An antibody Fv against a bacterial DUF1905 domain-containing protein

Target sequence: MTFTFDARLWRWREGSWFFVTLPHDVSDEIDDATAGMTGGFGAVKVAVRVGATEWSTSIFPSKEEKSFVLPVKKAVRSAEDLHEGSTTTFQLTLV

Starting Fv: VH: EVQLQQSGAELVKPGASVKLSCTASGFNIEDVHIHWVKQRPEKGLEWIGRINLLFGRQKYDPKFQDKATITADTSSNTAYLQLSSLTSEDTAVYYCAGERNNGLAYWGQGTTLTVSS VL: DIQMTQSPASLSASVGETVTITCRASGNIDKRLAWYQQKQGKSPQLLVYNADKLADGVPSRFSGSGSGTQYSLKINSLQPEDFGSYYCQHYDKSKYTFGGGTKLEIK

Predicted complex (target, then binder):
């Protein structure tokens, strides 16, 4: 299952972590496809593409965002010239 | 022990609304999807909808989108099904069910709703 | 939307016989299918999930199989407690559809 969506890069508080928030409909589809009632604790393994860069990571549920959030590591941000507030297209595949 | 305990039988008049409850014990409803299923007398099972308590969002079968409202109260560990504008077609047993591993693994005992003039 | 066609609608069999109940999907559902048993006057109980995984506590005489659009529940050596209704259910990210059911009766 592959999802394509636009999302804005944001910085977690004062930390070095950067995230995008998945659209609610995308998050609901992922949750419906992957979450079990026992052990369904949030981390979902994914393969991600932005521009020419591909990487593997996990998405995590966020009560604050009411959605999954995707961490975007420094190597990807550097390769794709992404900064706080940048909006770009993500392709996300469940693994 | 995991249980879903549903509220008692209801007898209501057409045009009224009713709110059915489903209380979990042995687990937190925040950790699961709660589904509601309708079964009319001598009929099969019909999926009504579910609530995703991870994000607080519902999905419904289109047939029930204007009939049913699914809510939850995490402080009482209880999910609710509200049915509006009741007609004789709403006479049924209503089940709540908890999803596990892509199957409805936990079922309440059912609540009988009778809509009669 | 995926439609589920369950057959037969009713089935008569004797204790000790082997029976098979089928569900056909209108499109590929990729083994996202469960089977439920409902005894008269009782709540449904999960038998099989993901087409061929037996739920905890379900006797090994029950088995699920299938892929693509065709799925089956097989009950070997029927016992008196196996009589009742059986339902398949397709589950997907946005679709939750029960089959029409099969009533299994004692012959």
């Amino acid at each position: 299952m592959t999802f394509t969506f636009d999302a804005r890069l944001w910085r977690w508080r004062e930390g070095s972590w950067f995230f995008v928030t998945l659209p609610h409909d995308v998050s609901d589809e992922i949750d419906d496809a992957t979450a079990g009632m026992t052990g369904g604790f949030g981390a979902v393994k994914v393969a991600v593409r932005v521009g020419a860069t591909e990487w593997s990571t996990s998405i995590f549920p966020s009560k604050e965002e009411k959605s999954f959030v995707l961490p975007v590591k420094k190597a990807v941000r550097s390769a794709e010239d992404l900064h706080e507030g940048s909006t770009t297209t993500f392709q996300l595949t469940l693994v | 022990e995991v249980q879903l305990q549903q509220s008692g039988a209801e007898l209501v008049k057409p045009g009224a609304s009713v709110k059915l409850s489903c209380t979990a014990s042995g687990f937190n409803i925040e950790d699961v999807h709660i589904h509601w299923v309708k079964q009319r007398p001598e009929k099969g099972l019909e999926w009504i909808g579910r609530i995703n308590l991870l994000f607080g969002r519902q999905k419904y079968d289109p047939k029930f989108q204007d009939k049913a409202t699914i809510t939850a109260d995490t402080s009482s560990n209880t999910a609710y099904l509200q049915l509006s504008s009741l007609t004789s077609e709403d006479t049924a047993v209503y089940y709540c069910a908890g999803e596990r591993n892509n199957g409805l693994a936990y079922w309440g005992q059912g609540t009988t709703l009778t809509v009669s003039s | 939307d995926i439609q589920m066609t369950q057959s037969p609608a009713s089935l008569s069999a004797s204790v000790g016989e082997t029976v098979t109940i089928t569900c056909r999907a209108s499109g590929n559902i990729d083994k996202r299918l469960a089977w439920y048993q409902q005894k008269q006057g009782k709540s449904p109980q999960l038998l099989v999930y993901n087409a061929d995984k037996l739920a905890d506590g379900v006797p090994s005489r029950f088995s699920g199989s299938g892929s693509g659009t065709q799925y089956s529940l097989k009950i070997n050596s029927l016992q008196p407690e196996d009589f009742g209704s059986y339902y398949c259910q397709h589950y997907d990210k946005s679709k939750y559809t029960f089959g029409g059911g099969t009533k299994l009766e004692i012959k």

Antibody residues are marked HC (heavy chain) or LC (light chain) and numbered sequentially along each chain; unmarked residues belong to the target. All structures and changes in binding described here were computed, not measured.

The site combined an acidic helix, carrying D28, E29, D31 and D32, with a neighbouring strand surface formed by P61, K66, S67 and F68. HC H33 and HC N52 hydrogen-bonded to D31, HC L54 and HC F55 lay against the strands, HC R57 paired with D28, and LC K93 rested on E29. Each variant was built on the best design so far, the incumbent, and compared with it.

The first variant was HC E30G+N52S. The glutamate had grazed K63, and the asparagine had bonded to D31. The pair greatly boosted predicted affinity and was carried forward. HC G30 made no lasting contact, while HC S52 kept the D31 bond. A shorter donor may have fitted better, but the contacts did not explain so large a gain, and neither substitution was tested alone.

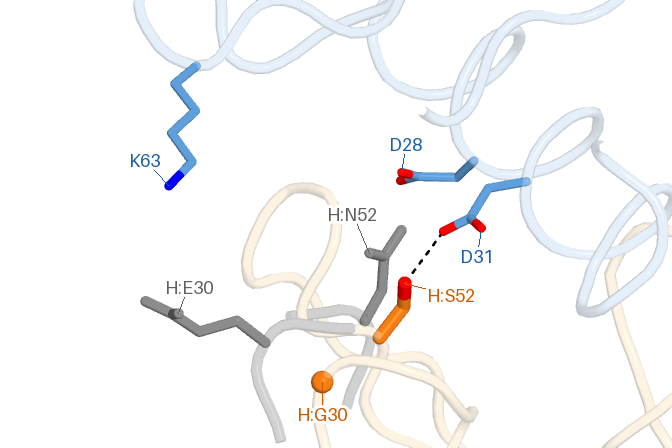
HC E30G+N52S near D28, D31 and K63, with old side chains gray, new ones orange and target residues blue. Here and below, any dashes link polar atoms that lie close in one sampled model; the text follows the consensus of the predictions, so the two can differ.

HC L54A + LC Y96A trimmed a leucine lying against D31 and P61 and a tyrosine then without a stable partner. This rendered the Fv a much weaker predicted binder. No reliable pose emerged, so the loss of nonpolar packing was only a plausible cause.

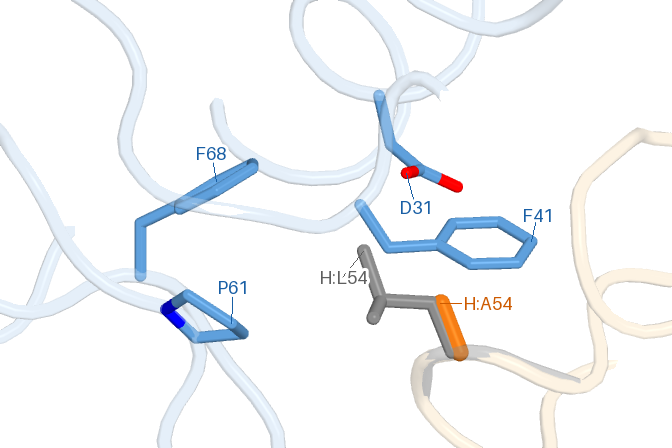
HC L54A with D31, F41, P61 and F68.

HC R50N+R57Y replaced two arginines. The first had formed a salt bridge with D32; the second had paired with D28 and bonded to H24 and the K66 backbone. Under these substitutions, predicted affinity fell sharply. The complex could not be modelled with confidence, but removing two positive charges opposite an acidic helix was probably costly.

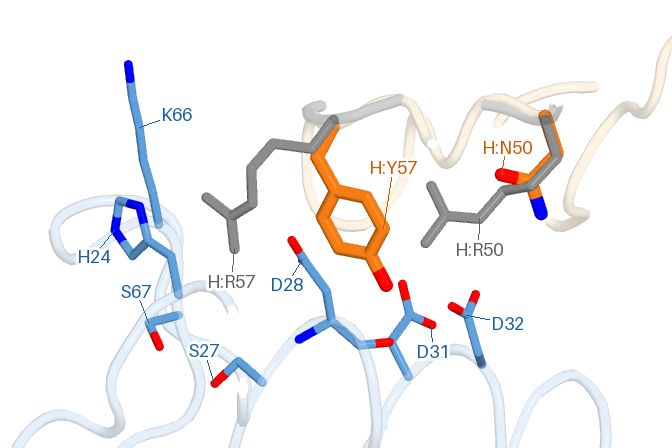
HC R50N+R57Y laid onto the incumbent's pose, with H24, S27, D28, D31, D32, K66 and S67.

HC F55L+E99L changed a ring that had covered S27, P61 and K66 through F68, and a glutamate at the edge of D32. Predicted binding moved upward, and this became the incumbent. HC L55 traded K66 for D31, HC L99 settled against D32, and new salt bridges joined HC R50 to D28 and LC R32 to E29, although HC K59 lost its bridge to D32. Relief of charge repulsion, a better aliphatic fit, or both could have been responsible.

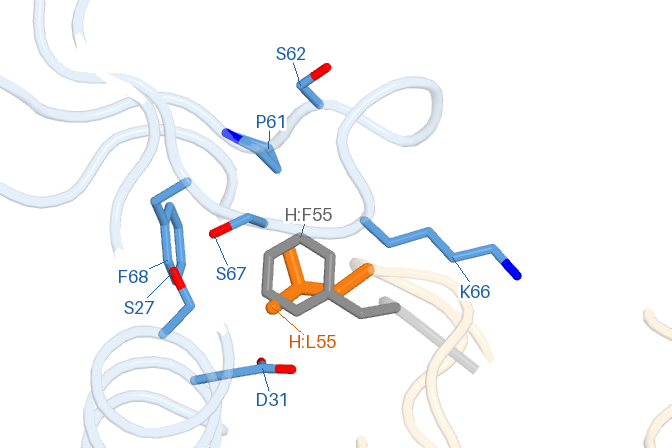
HC F55L with S27, D31, P61, S62, K66, S67 and F68.

Next came HC D31K+L55I + LC S94Y. The aspartate had skimmed G36, G39 and G40, the leucine had sat between helix and strands, and the serine had bonded to D32 and the backbone of D28 and E29. Placed in the incumbent, the set shifted predicted binding unfavorably. HC K31 only brushed G40, HC I55 lost S27, and LC Y94 found no regular partner. The missing serine bonds may have contributed, though their effect was not isolated.

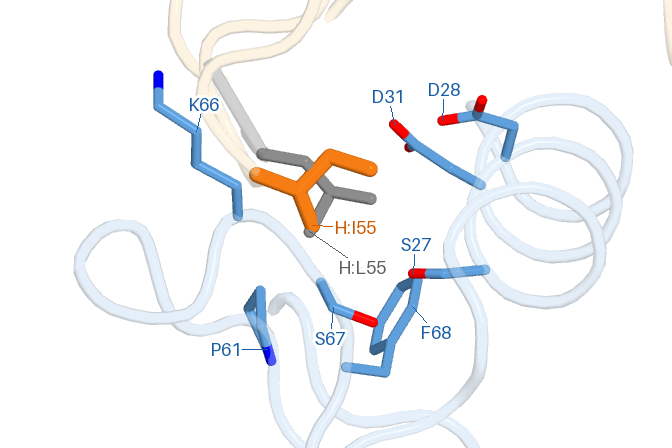
HC L55I with S27, D28, D31, P61, K66, S67 and F68.

HC L55Y+R57G+R100G altered the same leucine, the arginine engaging H24, D28 and K66, and another arginine loosely adjoining A35 and G36. The variant was predicted to bind far worse. It gave no trustworthy pose, but losing the D28 salt bridge was a likely factor, since glycine has no side chain to offer.

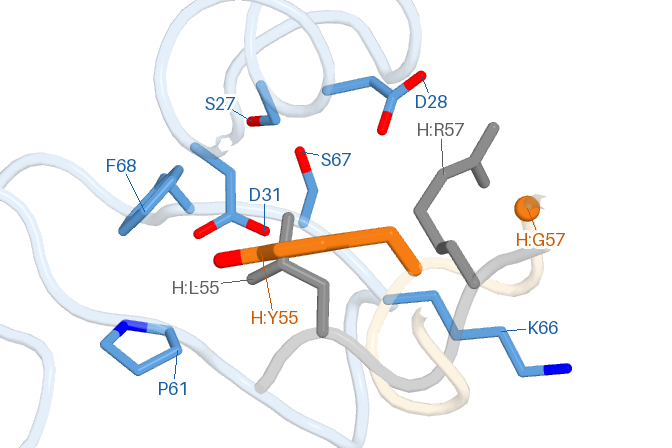
HC L55Y+R57G with S27, D28, D31, P61, K66, S67 and F68.

HC L55W+R57G + LC Y96R revisited two of those positions and replaced a tyrosine that by now hydrogen-bonded to D32. The combination compromised predicted affinity. HC W55 reached K66 but lost D31 and P61, and neither HC G57 nor LC R96 held the target. The links from HC R50 to D32 and HC S52 to D31 disappeared while LC K93 found D25, suggesting that the Fv had shifted along the helix.

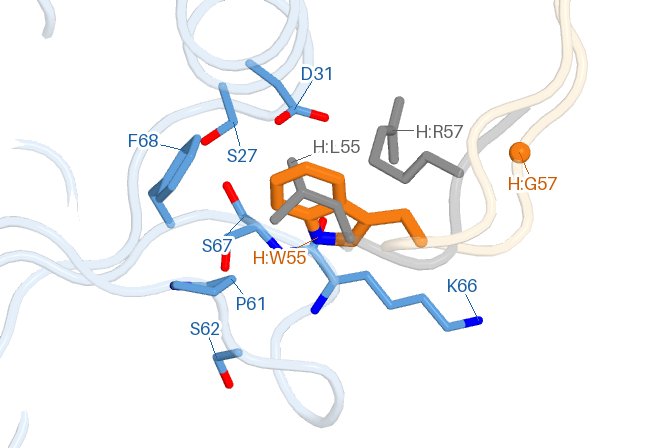
HC L55W+R57G with S27, D31, P61, S62, K66, S67 and F68.

HC L54F+L55I+N102Y changed both leucines over P61 and F68, along with an asparagine touching A33. It left the Fv less potent in predicted binding. HC F54 lay against G40 and G42 instead, HC I55 lost S27, and HC Y102 stayed on A33. The phenylalanine may have been too bulky for the leucine's place, though the other substitutions could have shared the blame.

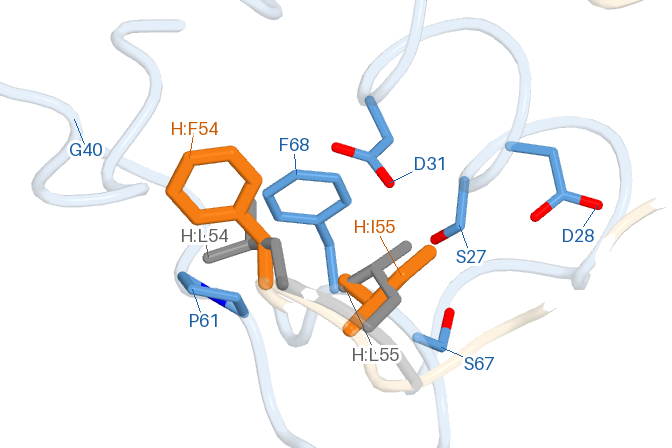
HC L54F+L55I with S27, D28, D31, G40, P61, S67 and F68.

HC N101Y + LC K95I replaced an asparagine whose backbone bonded to that of A35, and a lysine with no persistent contact. Predicted affinity held about steady, and the incumbent stayed. HC Y101 gave up the bond and leaned on M37, perhaps an even trade, while LC I95 remained unengaged.

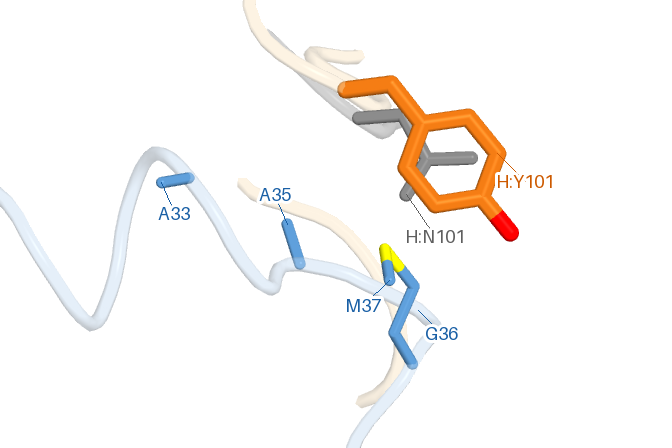
HC N101Y with A33, A35, G36 and M37.

HC L54A+N101Y combined that same change beside A35 with shortening of the leucine on P61 and F68. The predicted direction for binding was downward. HC Y101 again met M37, HC A54 scarcely reached P61 and K63, and the bridge from LC R32 to E29 was lost. Since the tyrosine had just appeared in a neutral variant, lost leucine packing was the likelier cause.

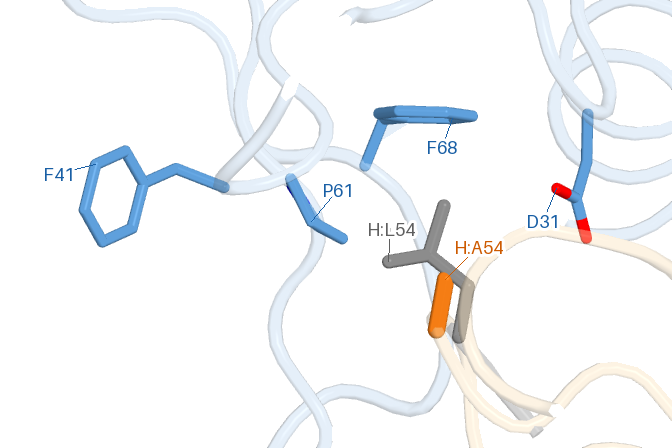
HC L54A beside D31, F41, P61 and F68.

HC L99Y + LC S94Y put tyrosines in place of the leucine on D32 and the serine bonded to D28, E29 and D32. This left predicted binding roughly where it was and was not kept. HC Y99 rested on A35, LC Y94 again lacked a partner, and HC K59 regained its bridge to D32. The serine's bonds therefore seemed either dispensable or compensated here.

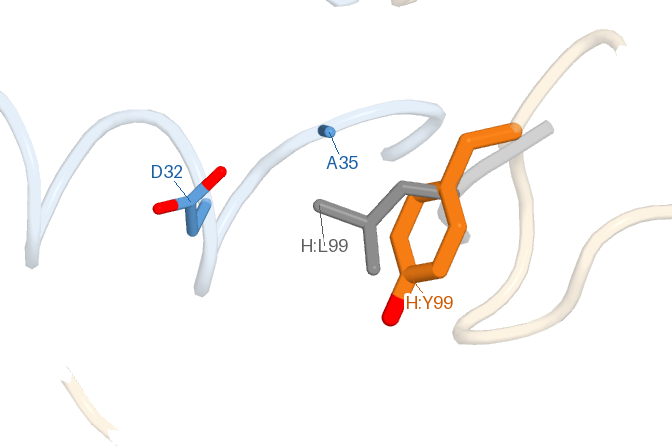
HC L99Y with D32 and A35.

HC S52N+L53Q restored the original asparagine opposite D31 and replaced a leucine whose backbone bonded to K63. This variant was expected to bind much worse. HC N52 still bonded to D31, whereas HC Q53 only skirted K63. Together with the first variant, this suggested a preference for serine at HC 52, although the glutamine could also have caused the loss.

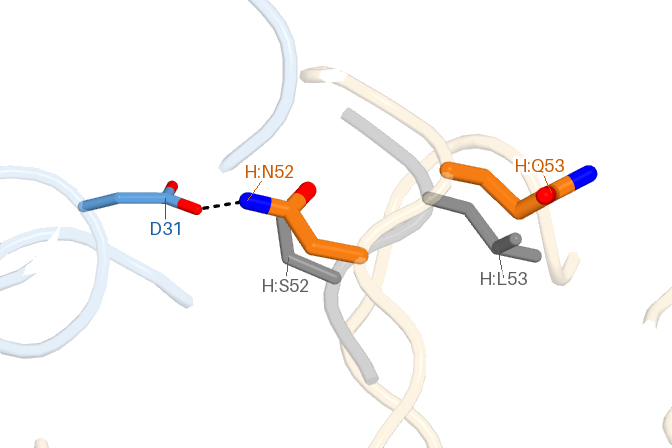
HC S52N+L53Q with D31.

HC L54F + LC Y96G enlarged the leucine on P61 and F68 and removed the tyrosine bonded to D32. The pair severely compromised predicted affinity. With no dependable pose, I could only infer that crowding on the strands, a gap beside the helix, or both were at fault.

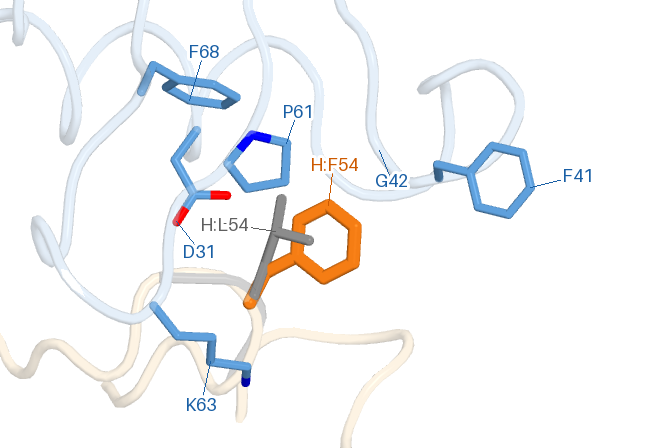
HC L54F with D31, F41, G42, P61, K63 and F68.

HC L55I+G56D+L99W changed the leucine between helix and strands, a glycine just within reach of K66, and the leucine on D32. It rendered the Fv a stronger predicted binder and became the incumbent. HC D56 formed a salt bridge with K66, HC I55 kept all the leucine's partners but S27, and HC W99 only brushed A35. The new charge pair was the most appealing explanation, especially as the isoleucine had appeared in two losing variants, but it was not tested separately.

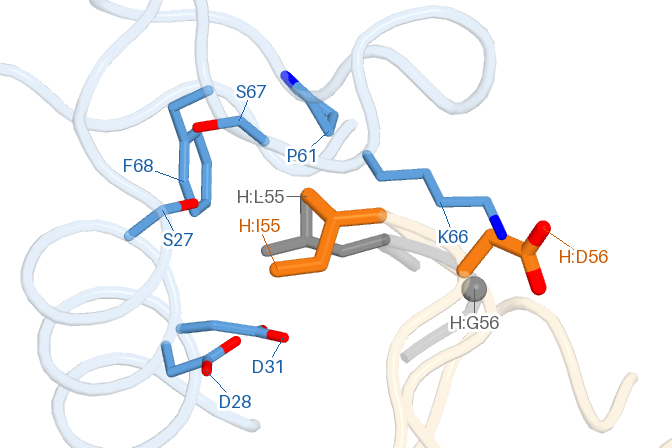
HC L55I+G56D with S27, D28, D31, P61, K66, S67 and F68.

HC R50N+L53E replaced the arginine paired with D32 and a leucine now only grazing K63. Under this pair, predicted affinity went down. HC E53 gained a salt bridge to K63, but HC N50 had no lasting contact, and LC S94 and LC Y96 no longer pressed against D32. The peripheral bridge apparently could not make up for a looser hold on the helix.

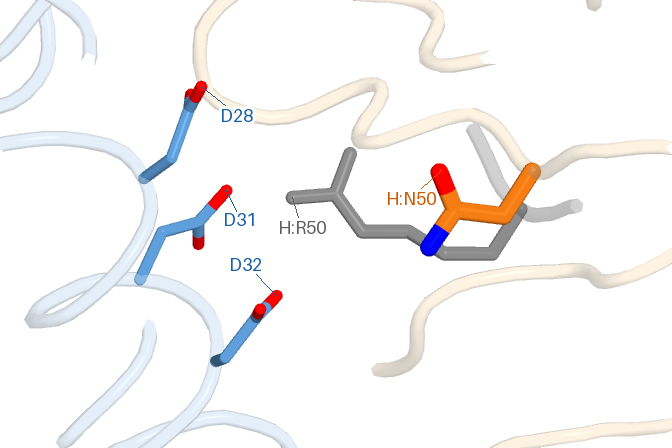
HC R50N with D28, D31 and D32.

The best design overall carried HC E30G+N52S+F55I+G56D+E99W, with the light chain unchanged. It was predicted to bind far better than the start, and its interface was modelled with confidence.

Its sequence: VH: EVQLQQSGAELVKPGASVKLSCTASGFNIGDVHIHWVKQRPEKGLEWIGRISLLIDRQKYDPKFQDKATITADTSSNTAYLQLSSLTSEDTAVYYCAGWRNNGLAYWGQGTTLTVSS VL: DIQMTQSPASLSASVGETVTITCRASGNIDKRLAWYQQKQGKSPQLLVYNADKLADGVPSRFSGSGSGTQYSLKINSLQPEDFGSYYCQHYDKSKYTFGGGTKLEIK

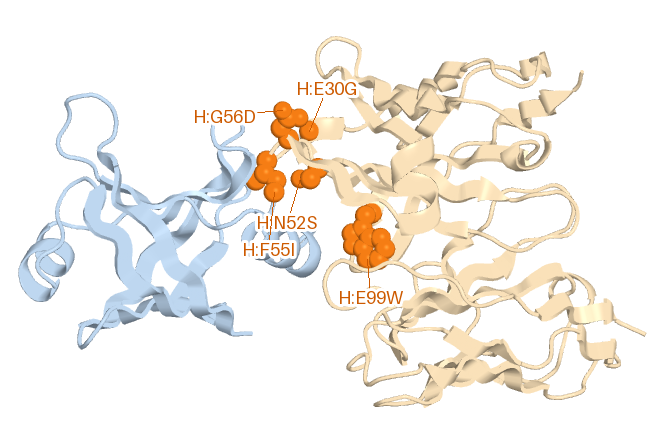
The whole final complex, with the target pale blue, the Fv pale orange and side chains that differ from the start as orange spheres.

For this target, the predictions favored positive charges and hydrogen-bond donors facing the acidic helix: arginines at HC 50 and HC 57 for D32 and D28, histidine at HC 33 and probably serine at HC 52 for D31, and tyrosine at LC 96 for D32. LC S94 added bonds there but seemed more negotiable. Over P61 and F68, they favored medium-sized aliphatic side chains, leucine at HC 54 and leucine or isoleucine at HC 55, with aspartate at HC 56 to meet K66. An uncharged, hydrophobic residue appeared to suit HC 99.

The changes to avoid were removing either arginine or LC Y96, shrinking HC L54, placing aromatic rings at HC 54 or HC 55, and probably putting an acid next to D32. Because every variant combined substitutions, these preferences were inferred from patterns across variants.